Q: The target is a DUF86 domain-containing protein from Thermoproteaceae: MGKIESLISLVKRNVETLDGLVKRHGARGIVEDYVLLNAALHLMQVAIQALIDAASRLAAEAGAEPPAKYSDIPRALAQLGVLEADEAALLRRTIGFRNVVVHGYGALDLGLVTEILDRGLYWDLLKLASRIYAGAVKRGIDP

The starting binder is a nanobody, numbered sequentially along its chain: QVQLVESGGGLVQPGRSLRLSCAASGYNLSLLDTAWYRQAPGKQRELVASILANGKTNYADSVKGRFTISRDNGKNTVYLQMNSLKPEDTAVYYCNVEYDDYWGQGTQVTVSS

Backbone model:
């Protein structure tokens, strides 16, 4: 199993685990319980980081210059034809959310977290992960 | 090398069933959106059914209630169970991952009296 496949598998595992929590407790139940909230935030953070790492590795191995910052990765993958414009925009927003969770816990918008959980928006991470994985497989990257 | 291989086609009478298999090597199908397509002679290739990495399924209106797509992650295989087959289901059936332009040989399904 290659490194990109391992990272994408980790995205799927964390998103599915998060979905299990949402099904058992509901979005409000999670946000109102400090332990469940931190578990959900951690599952999202791990999934997002794995997604970013897989995206960065694909960009580097496909012959693109290694991105200098995480914010450059969505453009690099769009230029390579791995992501459509709307998918690249989604990945950019995902990186922004990760930065808030990691660096700005006190500024964390619990209304936004509730919306992500309630509407199942965390499944978008797996959508992006599938695009990145397909891009790697199509190019023969990650043997 | 990555490869998707279709099998399970054949000649059957109307009203009968077939199960098609799409076996993958080099792909982990549990991480991809996979679909079955079909192409009848002289017609464009059309989507029949899809299964997303998250497990959600979608079906063409012409096959809803008769066909079922499923995935066995342990065998890295996607199936199309085709029940109540009709002559208009006659086609070459292909499986593909949604973003791949490569098409294999497919498997022929012929529904005829």
């Amino acid at each position: 199993m290659g490194k990109i496949e391992s990272l994408i598998s980790l995205v799927k595992r964390n998103v599915e685990t998060l979905d299990g929590l949402v099904k058992r407790h509901g979005a409000r139940g999670i946000v109102e319980d400090y332990v469940l909230l931190n578990a959900a935030l951690h599952l999202m953070q791990v999934a997002i980081q794995a997604l970013i790492d897989a995206a960065s590795r694909l960009a580097a191995e496909a012959g693109a210059e290694p991105p200098a910052k995480y914010s450059d990765i969505p453009r690099a993958l769009a230029q390579l034809g791995v992501l459509e414009a709307d998918e690249a925009a989604l990945l950019r927003r995902t990186i922004g959310f990760r930065n808030v969770v990691v660096h700005g816990y006190g500024a964390l918008d619990l209304g936004l977290v509730t919306e992500i959980l309630d509407r199942g928006l965390y499944w978008d991470l797996l959508k992006l992960a599938s695009r990145i994985y397909a891009g790697a497989v199509k190019r023969g990257i990650d043997p | 090398q990555v490869q998707l291989v279709e099998s399970g086609g054949g000649l059957v009478q109307p009203g009968r069933s077939l199960r098609l298999s799409c076996a993958a090597s080099g792909y982990n199908l549990s991480l991809l959106d996979t679909a079955w397509y079909r192409q009848a002679p002289g017609k464009q290739r059309e989507l029949v059914a899809s299964i997303l990495a998250n497990g959600k399924t979608n079906y063409a209106d012409s096959v809803k209630g008769r066909f079922t797509i499923s995935r066995d992650n342990g065998k890295n295989t996607v199936y199309l169970q085709m029940n109540s087959l009709k002559p208009e289901d006659t086609a070459v059936y292909y499986c593909n991952v949604e973003y791949d332009d490569y098409w294999g040989q497919g498997t022929q399904v012929t529904v005829s009296s």

Where is the site?

A: On the target's helices, around Glu5, Ile8, Ser9, Lys12 and Glu16 and a later stretch from Trp123 to Lys138. All structures and binding outcomes here are computed, not measured.

Q: Is Asn28Ile + Asn54Trp, in CDR1 and CDR2, predicted to engage the target more strongly?

A: No, far less strongly. Asn28 hydrogen-bonds to target Glu5 and, through a backbone contact, to Tyr133, which it also lies against. Asn54 rests on target Trp123. With both made hydrophobic, the model cannot place the binder reliably, and either change could be responsible.

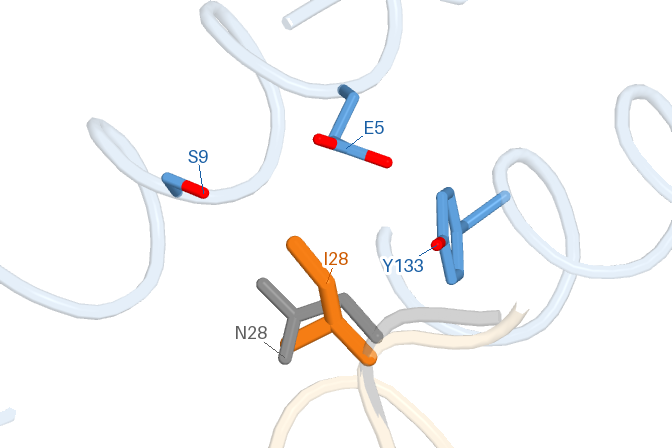
Asn28Ile near target Glu5, Ser9 and Tyr133, with the old side chain gray, the new one orange and target residues blue. Throughout, dashed lines are the polar contacts of just the one model drawn; the description keeps to bonds found in a majority of the models.

Q: Does Asn28Tyr alone hurt or help predicted binding?

A: It hurts badly, leaving no trustworthy pose. A small amide probably suits the space by target Glu5 and Tyr133 better than a bulky ring.

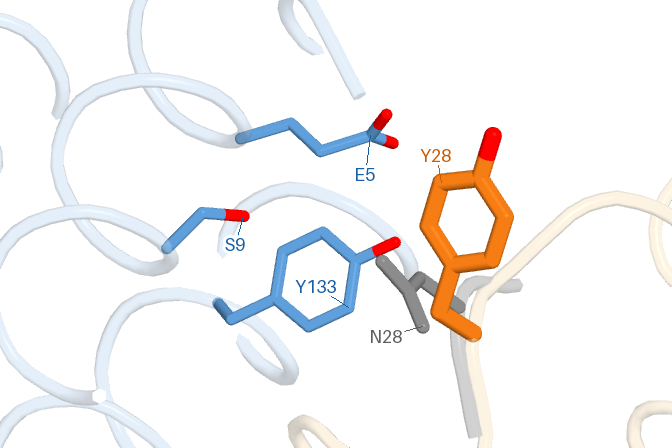
Asn28Tyr beside target Glu5, Ser9 and Tyr133.

Q: If built, would Asp101Leu, in CDR3, be expected to beat the working design?

A: Probably not; it would fall far short. Asp101 only grazes target Lys138, yet leucine leaves the binding mode uncertain. Losing negative charge near the lysine may matter, though so faint a contact hardly explains it.

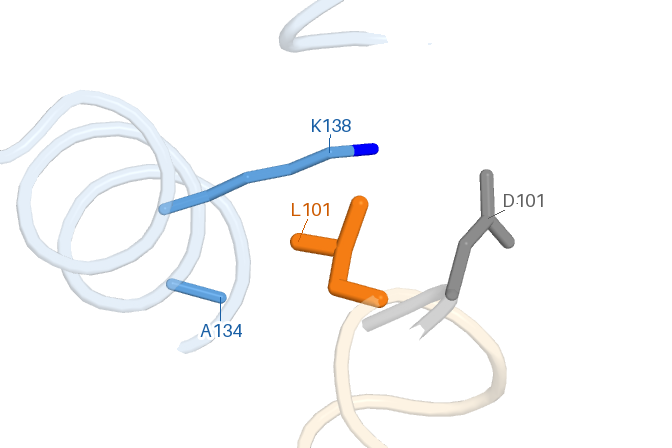
Asp101Leu, laid onto the earlier pose, near target Ala134 and Lys138.

Q: Will Leu31Pro + Leu32Glu, in CDR1, strengthen modelled binding?

A: No, it weakens it greatly. Leu31 nestles against target Ile8, Lys12 and Tyr133, with a backbone hydrogen bond to Ser130, while Leu32 covers target Tyr133 and Ala134. No dependable pose remains, plausibly because proline and a charge replace this hydrophobic pair.

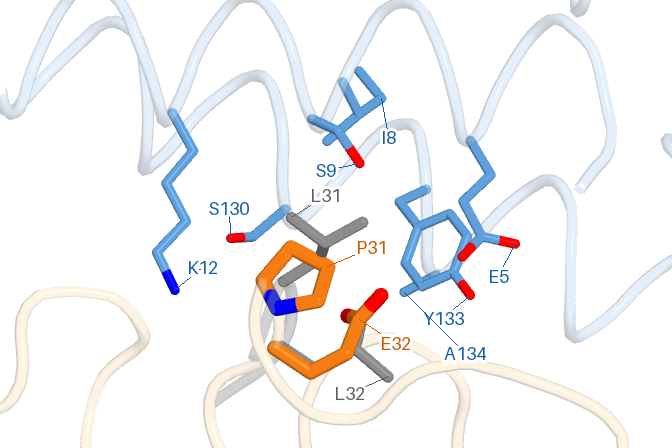
Leu31Pro + Leu32Glu, laid onto the earlier pose, near target Ile8, Lys12, Tyr133 and Ala134.

Q: Say whether Asn54Gly + Tyr99Asn, in CDR2 and CDR3, hurts or helps in the prediction.

A: It helps, and becomes the working design. Gly54 only brushes target Trp123 and its neighbors. Tyr99 lies on target Arg131 and Ala134, whereas Asn99 forms a backbone hydrogen bond with Lys138. Binder Leu31 now reaches target Glu5, binder Ala53 gains a backbone hydrogen bond to Lys12, and binder Glu98 meets Arg131. Smaller side chains may let the loops settle, but neither change can be credited alone.

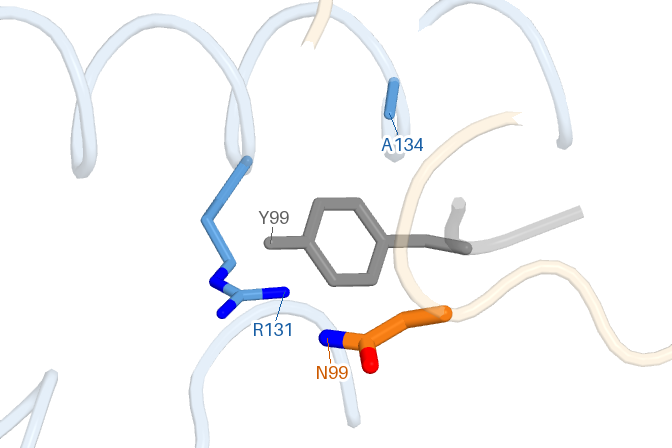
Tyr99Asn beside target Arg131 and Ala134.

Q: Would Asp100Glu, in CDR3, be expected to outdo that design?

A: Probably not; they'd be about even, so it is not kept. Asp100 leans on target Lys138, glutamate scarcely reaches it, and binder Glu98 slips off target Arg131. Keeping the negative charge may be what makes this tolerable.

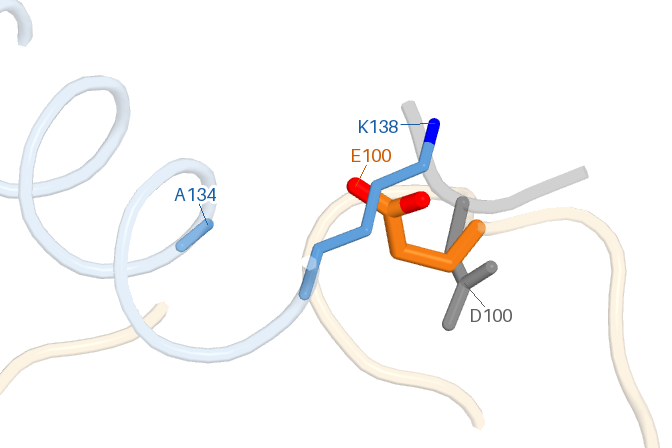
Asp100Glu near target Ala134 and Lys138.

Q: Will Leu32Tyr give a stronger predicted grip?

A: No, a far weaker one, with no reliable placement. Leucine fits against target Tyr133 and Ala134, where a larger, polar-tipped ring probably cannot.

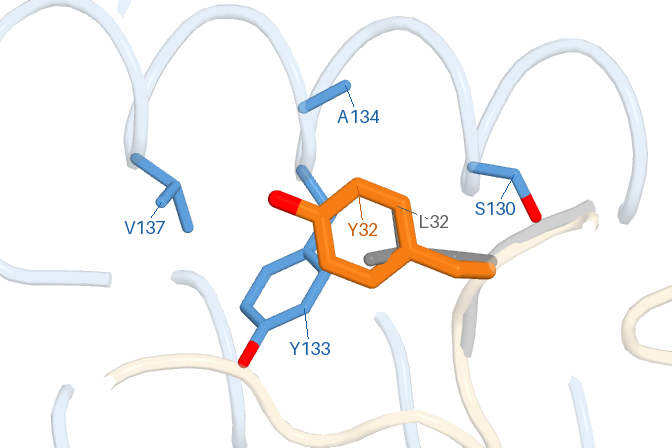
Leu32Tyr among target Ser130, Tyr133, Ala134 and Val137.

Q: Does Ser30Tyr + Leu32Gln, in CDR1, hurt or help the computed binding?

A: It hurts greatly. Ser30's backbone hydrogen bond to target Lys12 and Leu32's nonpolar contacts give way to an uncertain pose. Added bulk at 30 or polarity at 32 could each be the cause.

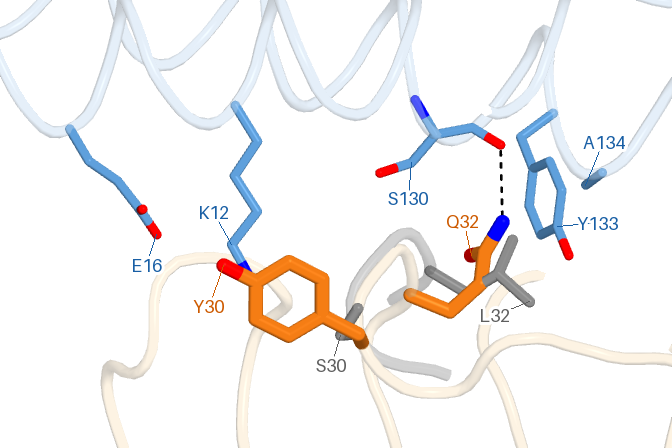
Ser30Tyr + Leu32Gln near target Lys12, Glu16, Tyr133 and Ala134.

Q: Assuming Leu31Pro were built alone, should it beat the working design?

A: Probably not; it is predicted to fall far short, with no credible pose. Proline is too short to replace leucine against target Glu5, Ile8, Lys12 and Tyr133, and its rigid ring may disturb the backbone hydrogen bond to target Ser130.

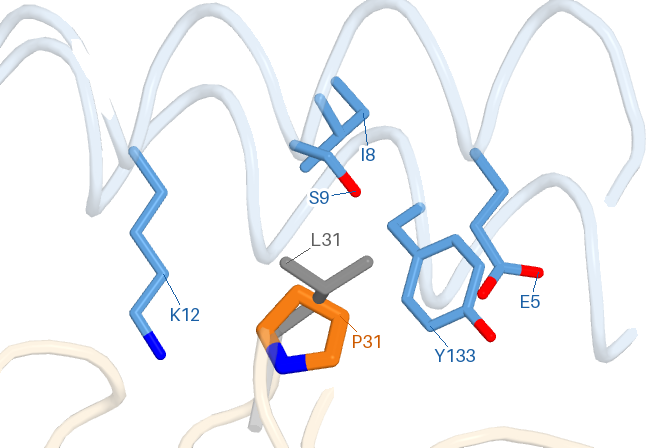
Leu31Pro, laid onto the earlier pose, near target Glu5, Ile8, Lys12 and Tyr133.

Q: Will Ser30Arg + Asp33Ile, in CDR1, bind more strongly in the model?

A: No, much less strongly. Arg30 hydrogen-bonds to target Ser9 instead of Lys12, and position 33 trades a backbone hydrogen bond to target Ser130 for contact with Lys127. Binder Leu31 and Ala53 also lose their hold on Lys12. That loss seems to outweigh the new contacts, even though Lys12 is no longer near the like charge of binder Arg71.

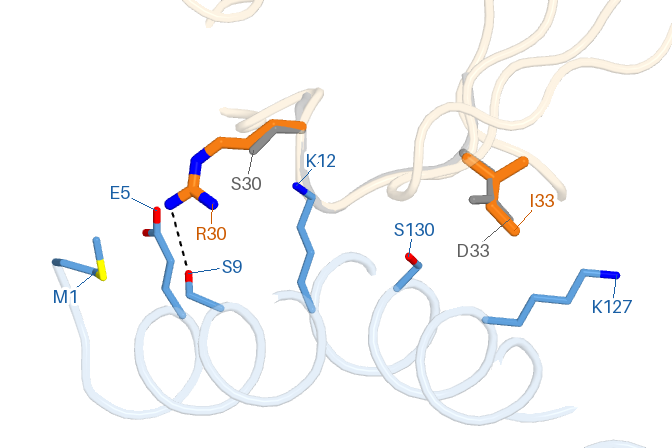
Ser30Arg + Asp33Ile near target Ser9, Lys12, Lys127 and Ser130.

Q: Say whether Leu32Arg + Asp101His is expected to hurt or help.

A: It hurts severely, and the pose becomes unreliable. Arginine brings charge to the nonpolar spot on target Tyr133 and Ala134, while histidine removes an acid near target Lys138. Either might be enough.

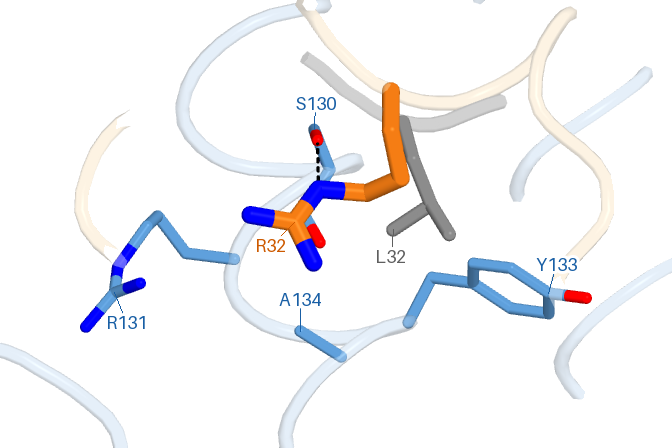
Leu32Arg near target Ser130, Arg131, Tyr133 and Ala134.

Q: Would Tyr27Thr, in CDR1, be expected to beat the working design?

A: Probably not; they'd be roughly level, and tyrosine stays. Its ring rests on target Val137, while threonine only skims Val137 and Tyr133, and binder Glu98 loses touch with target Arg131. The ring apparently contributes little.

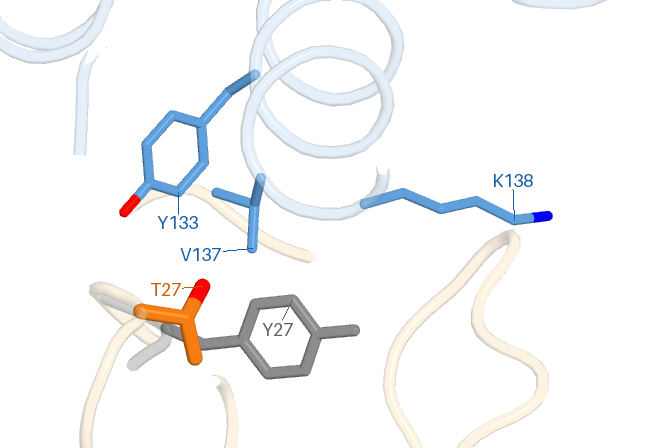
Tyr27Thr near target Tyr133, Val137 and Lys138.

Q: Is Asp101Glu predicted to engage the target more strongly?

A: Yes, more strongly, and it joins the working design. Glu101 gives up aspartate's faint touch on target Lys138 and has no lasting contact itself. However, binder Asp100 now forms a salt bridge with Lys138. Binder Glu98 exchanges packing on target Arg131 for a backbone hydrogen bond to it, and meets Ala134. The benefit looks indirect, perhaps from repositioning CDR3.

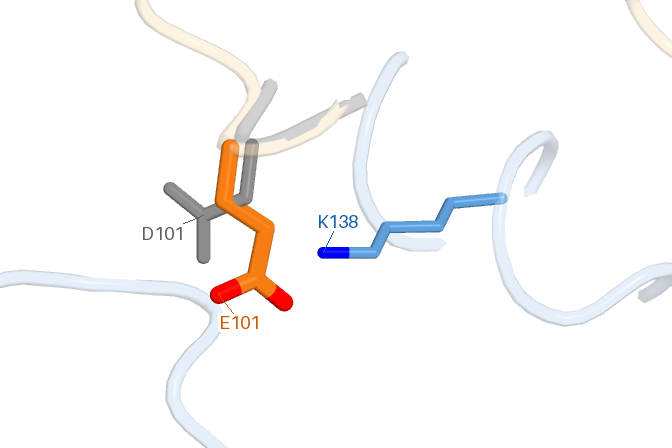
Asp101Glu with target Lys138.

Q: Does Gly55Arg + Asp100Thr, in CDR2 and CDR3, hurt or help predicted binding?

A: It hurts. Gly55 has no stable contact, and arginine merely grazes target Glu16 and Trp123. Thr100 only brushes target Ala134 and cannot keep the Lys138 salt bridge. Binder Asn99 and Tyr102 find target Arg131 and Val137 respectively, but binder Ala53 and Glu98 lose their backbone hydrogen bonds. The missing salt bridge is one plausible cause.

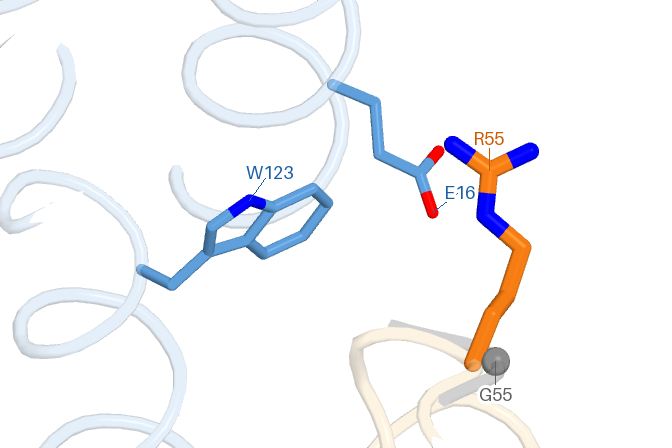
Gly55Arg near target Glu16 and Trp123.

Q: If built, should Leu31Met + Leu32Asp outperform the working design?

A: Probably not; the prediction puts it far behind, without a dependable pose. Methionine keeps position 31 hydrophobic, though differently shaped, while aspartate puts charge where leucine covers target Tyr133 and Ala134. Their effects cannot be separated.

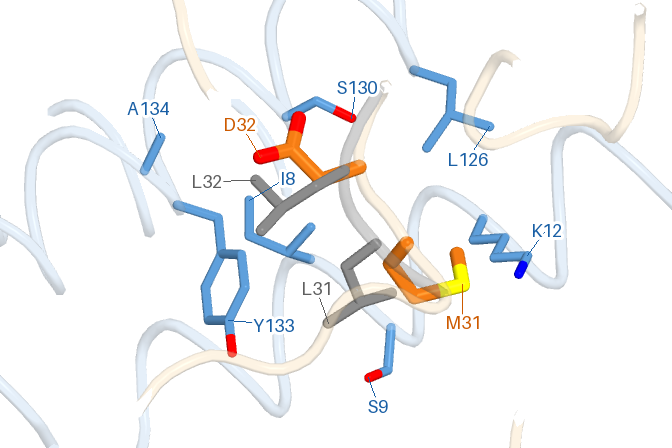
Leu31Met + Leu32Asp, laid onto the earlier pose, near target Ile8, Lys12, Tyr133 and Ala134.

Q: Will Leu31Ile tighten modelled binding?

A: No, it loosens it greatly. Isoleucine keeps the contacts with target Ile8, Tyr133 and Ser130 but loses Glu5 and Lys12. It branches nearer the backbone than leucine, so shape seems to matter as well as hydrophobicity.

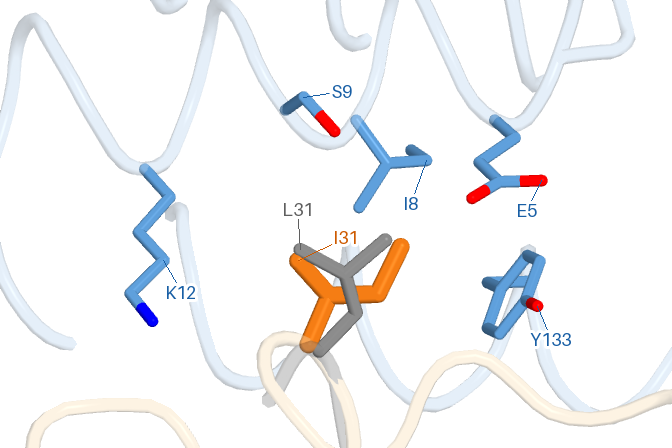
Leu31Ile among target Glu5, Ile8, Lys12 and Tyr133.

Q: Say whether Ala53Gly + Gly55Arg, in CDR2, hurts or helps in the model.

A: It hurts. Ala53 sits on target Leu126 and has a backbone hydrogen bond to Lys12; glycine hardly reaches either, and Arg55 adds only glancing contact. Binder Gly54 gains a backbone hydrogen bond to target Glu16, and binder Leu31 meets Ser9. But the hydrogen bonds from binder Ser30 and Leu31 disappear, as does Asp100's salt bridge, suggesting a shift across the interface.

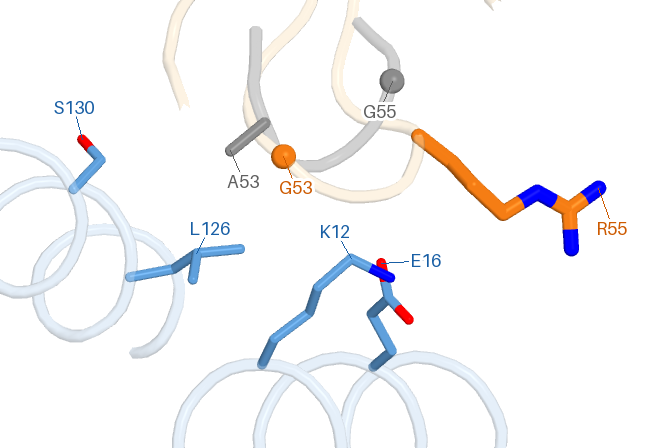
Ala53Gly + Gly55Arg near target Lys12, Glu16 and Leu126.

Q: Would Asp33Glu + Gly55Arg be expected to beat the working design?

A: Probably not; it would fall short. Asp33 lightly touches target Ser130, and neither new residue makes a lasting contact, so contacts explain little here. Every variant carrying Arg55 does worse, but it is never tested alone.

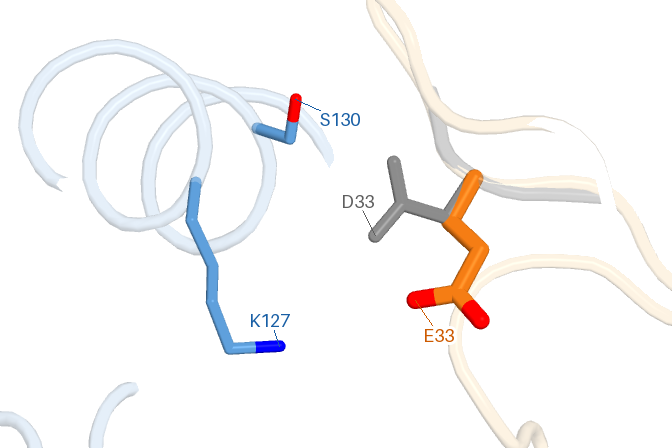
Asp33Glu near target Lys127 and Ser130.

Q: Which design is best overall?

A: The one carrying Asn54Gly + Tyr99Asn + Asp101Glu, predicted to bind far better than the start, with a confidently modelled interface: QVQLVESGGGLVQPGRSLRLSCAASGYNLSLLDTAWYRQAPGKQRELVASILAGGKTNYADSVKGRFTISRDNGKNTVYLQMNSLKPEDTAVYYCNVENDEYWGQGTQVTVSS

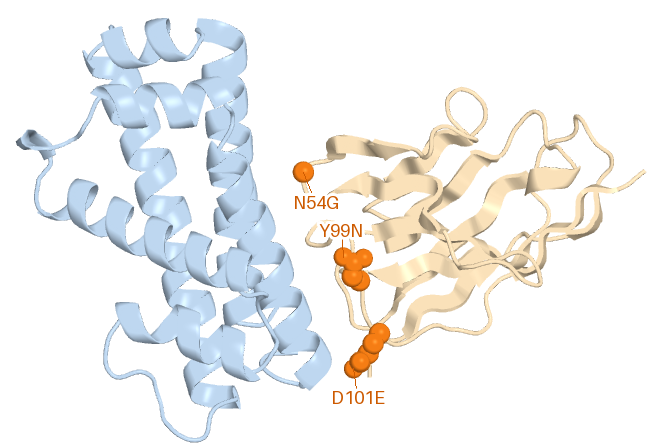
The final complex, with the target pale blue, the binder pale orange and side chains differing from the start as orange spheres.

Q: What does this target want from a binder?

A: The predictions favor an intact CDR1 core: a small amide at 28 for target Glu5 and Tyr133, leucine at 31 against target Ile8, Lys12 and Tyr133, and leucine at 32 over target Tyr133 and Ala134. The small binder residues Ser30 and Ala53 hold target Lys12 through backbone hydrogen bonds. At the edge, binder Val2 and Tyr27 cover target Val137, though threonine serves about as well at 27.

In CDR3 they favor acids: Glu98 and Asp100 form salt bridges with target Arg131 and Lys138, apparently supported by Glu101. Smaller residues at 54 and 99 are favored as a pair.

They argue against aromatic bulk at 28 or 32, proline or isoleucine at 31, and leucine at 101. Polar or charged residues at 32, large ones at 30 and arginine at 55 also look unfavorable, though that evidence comes only from combined changes.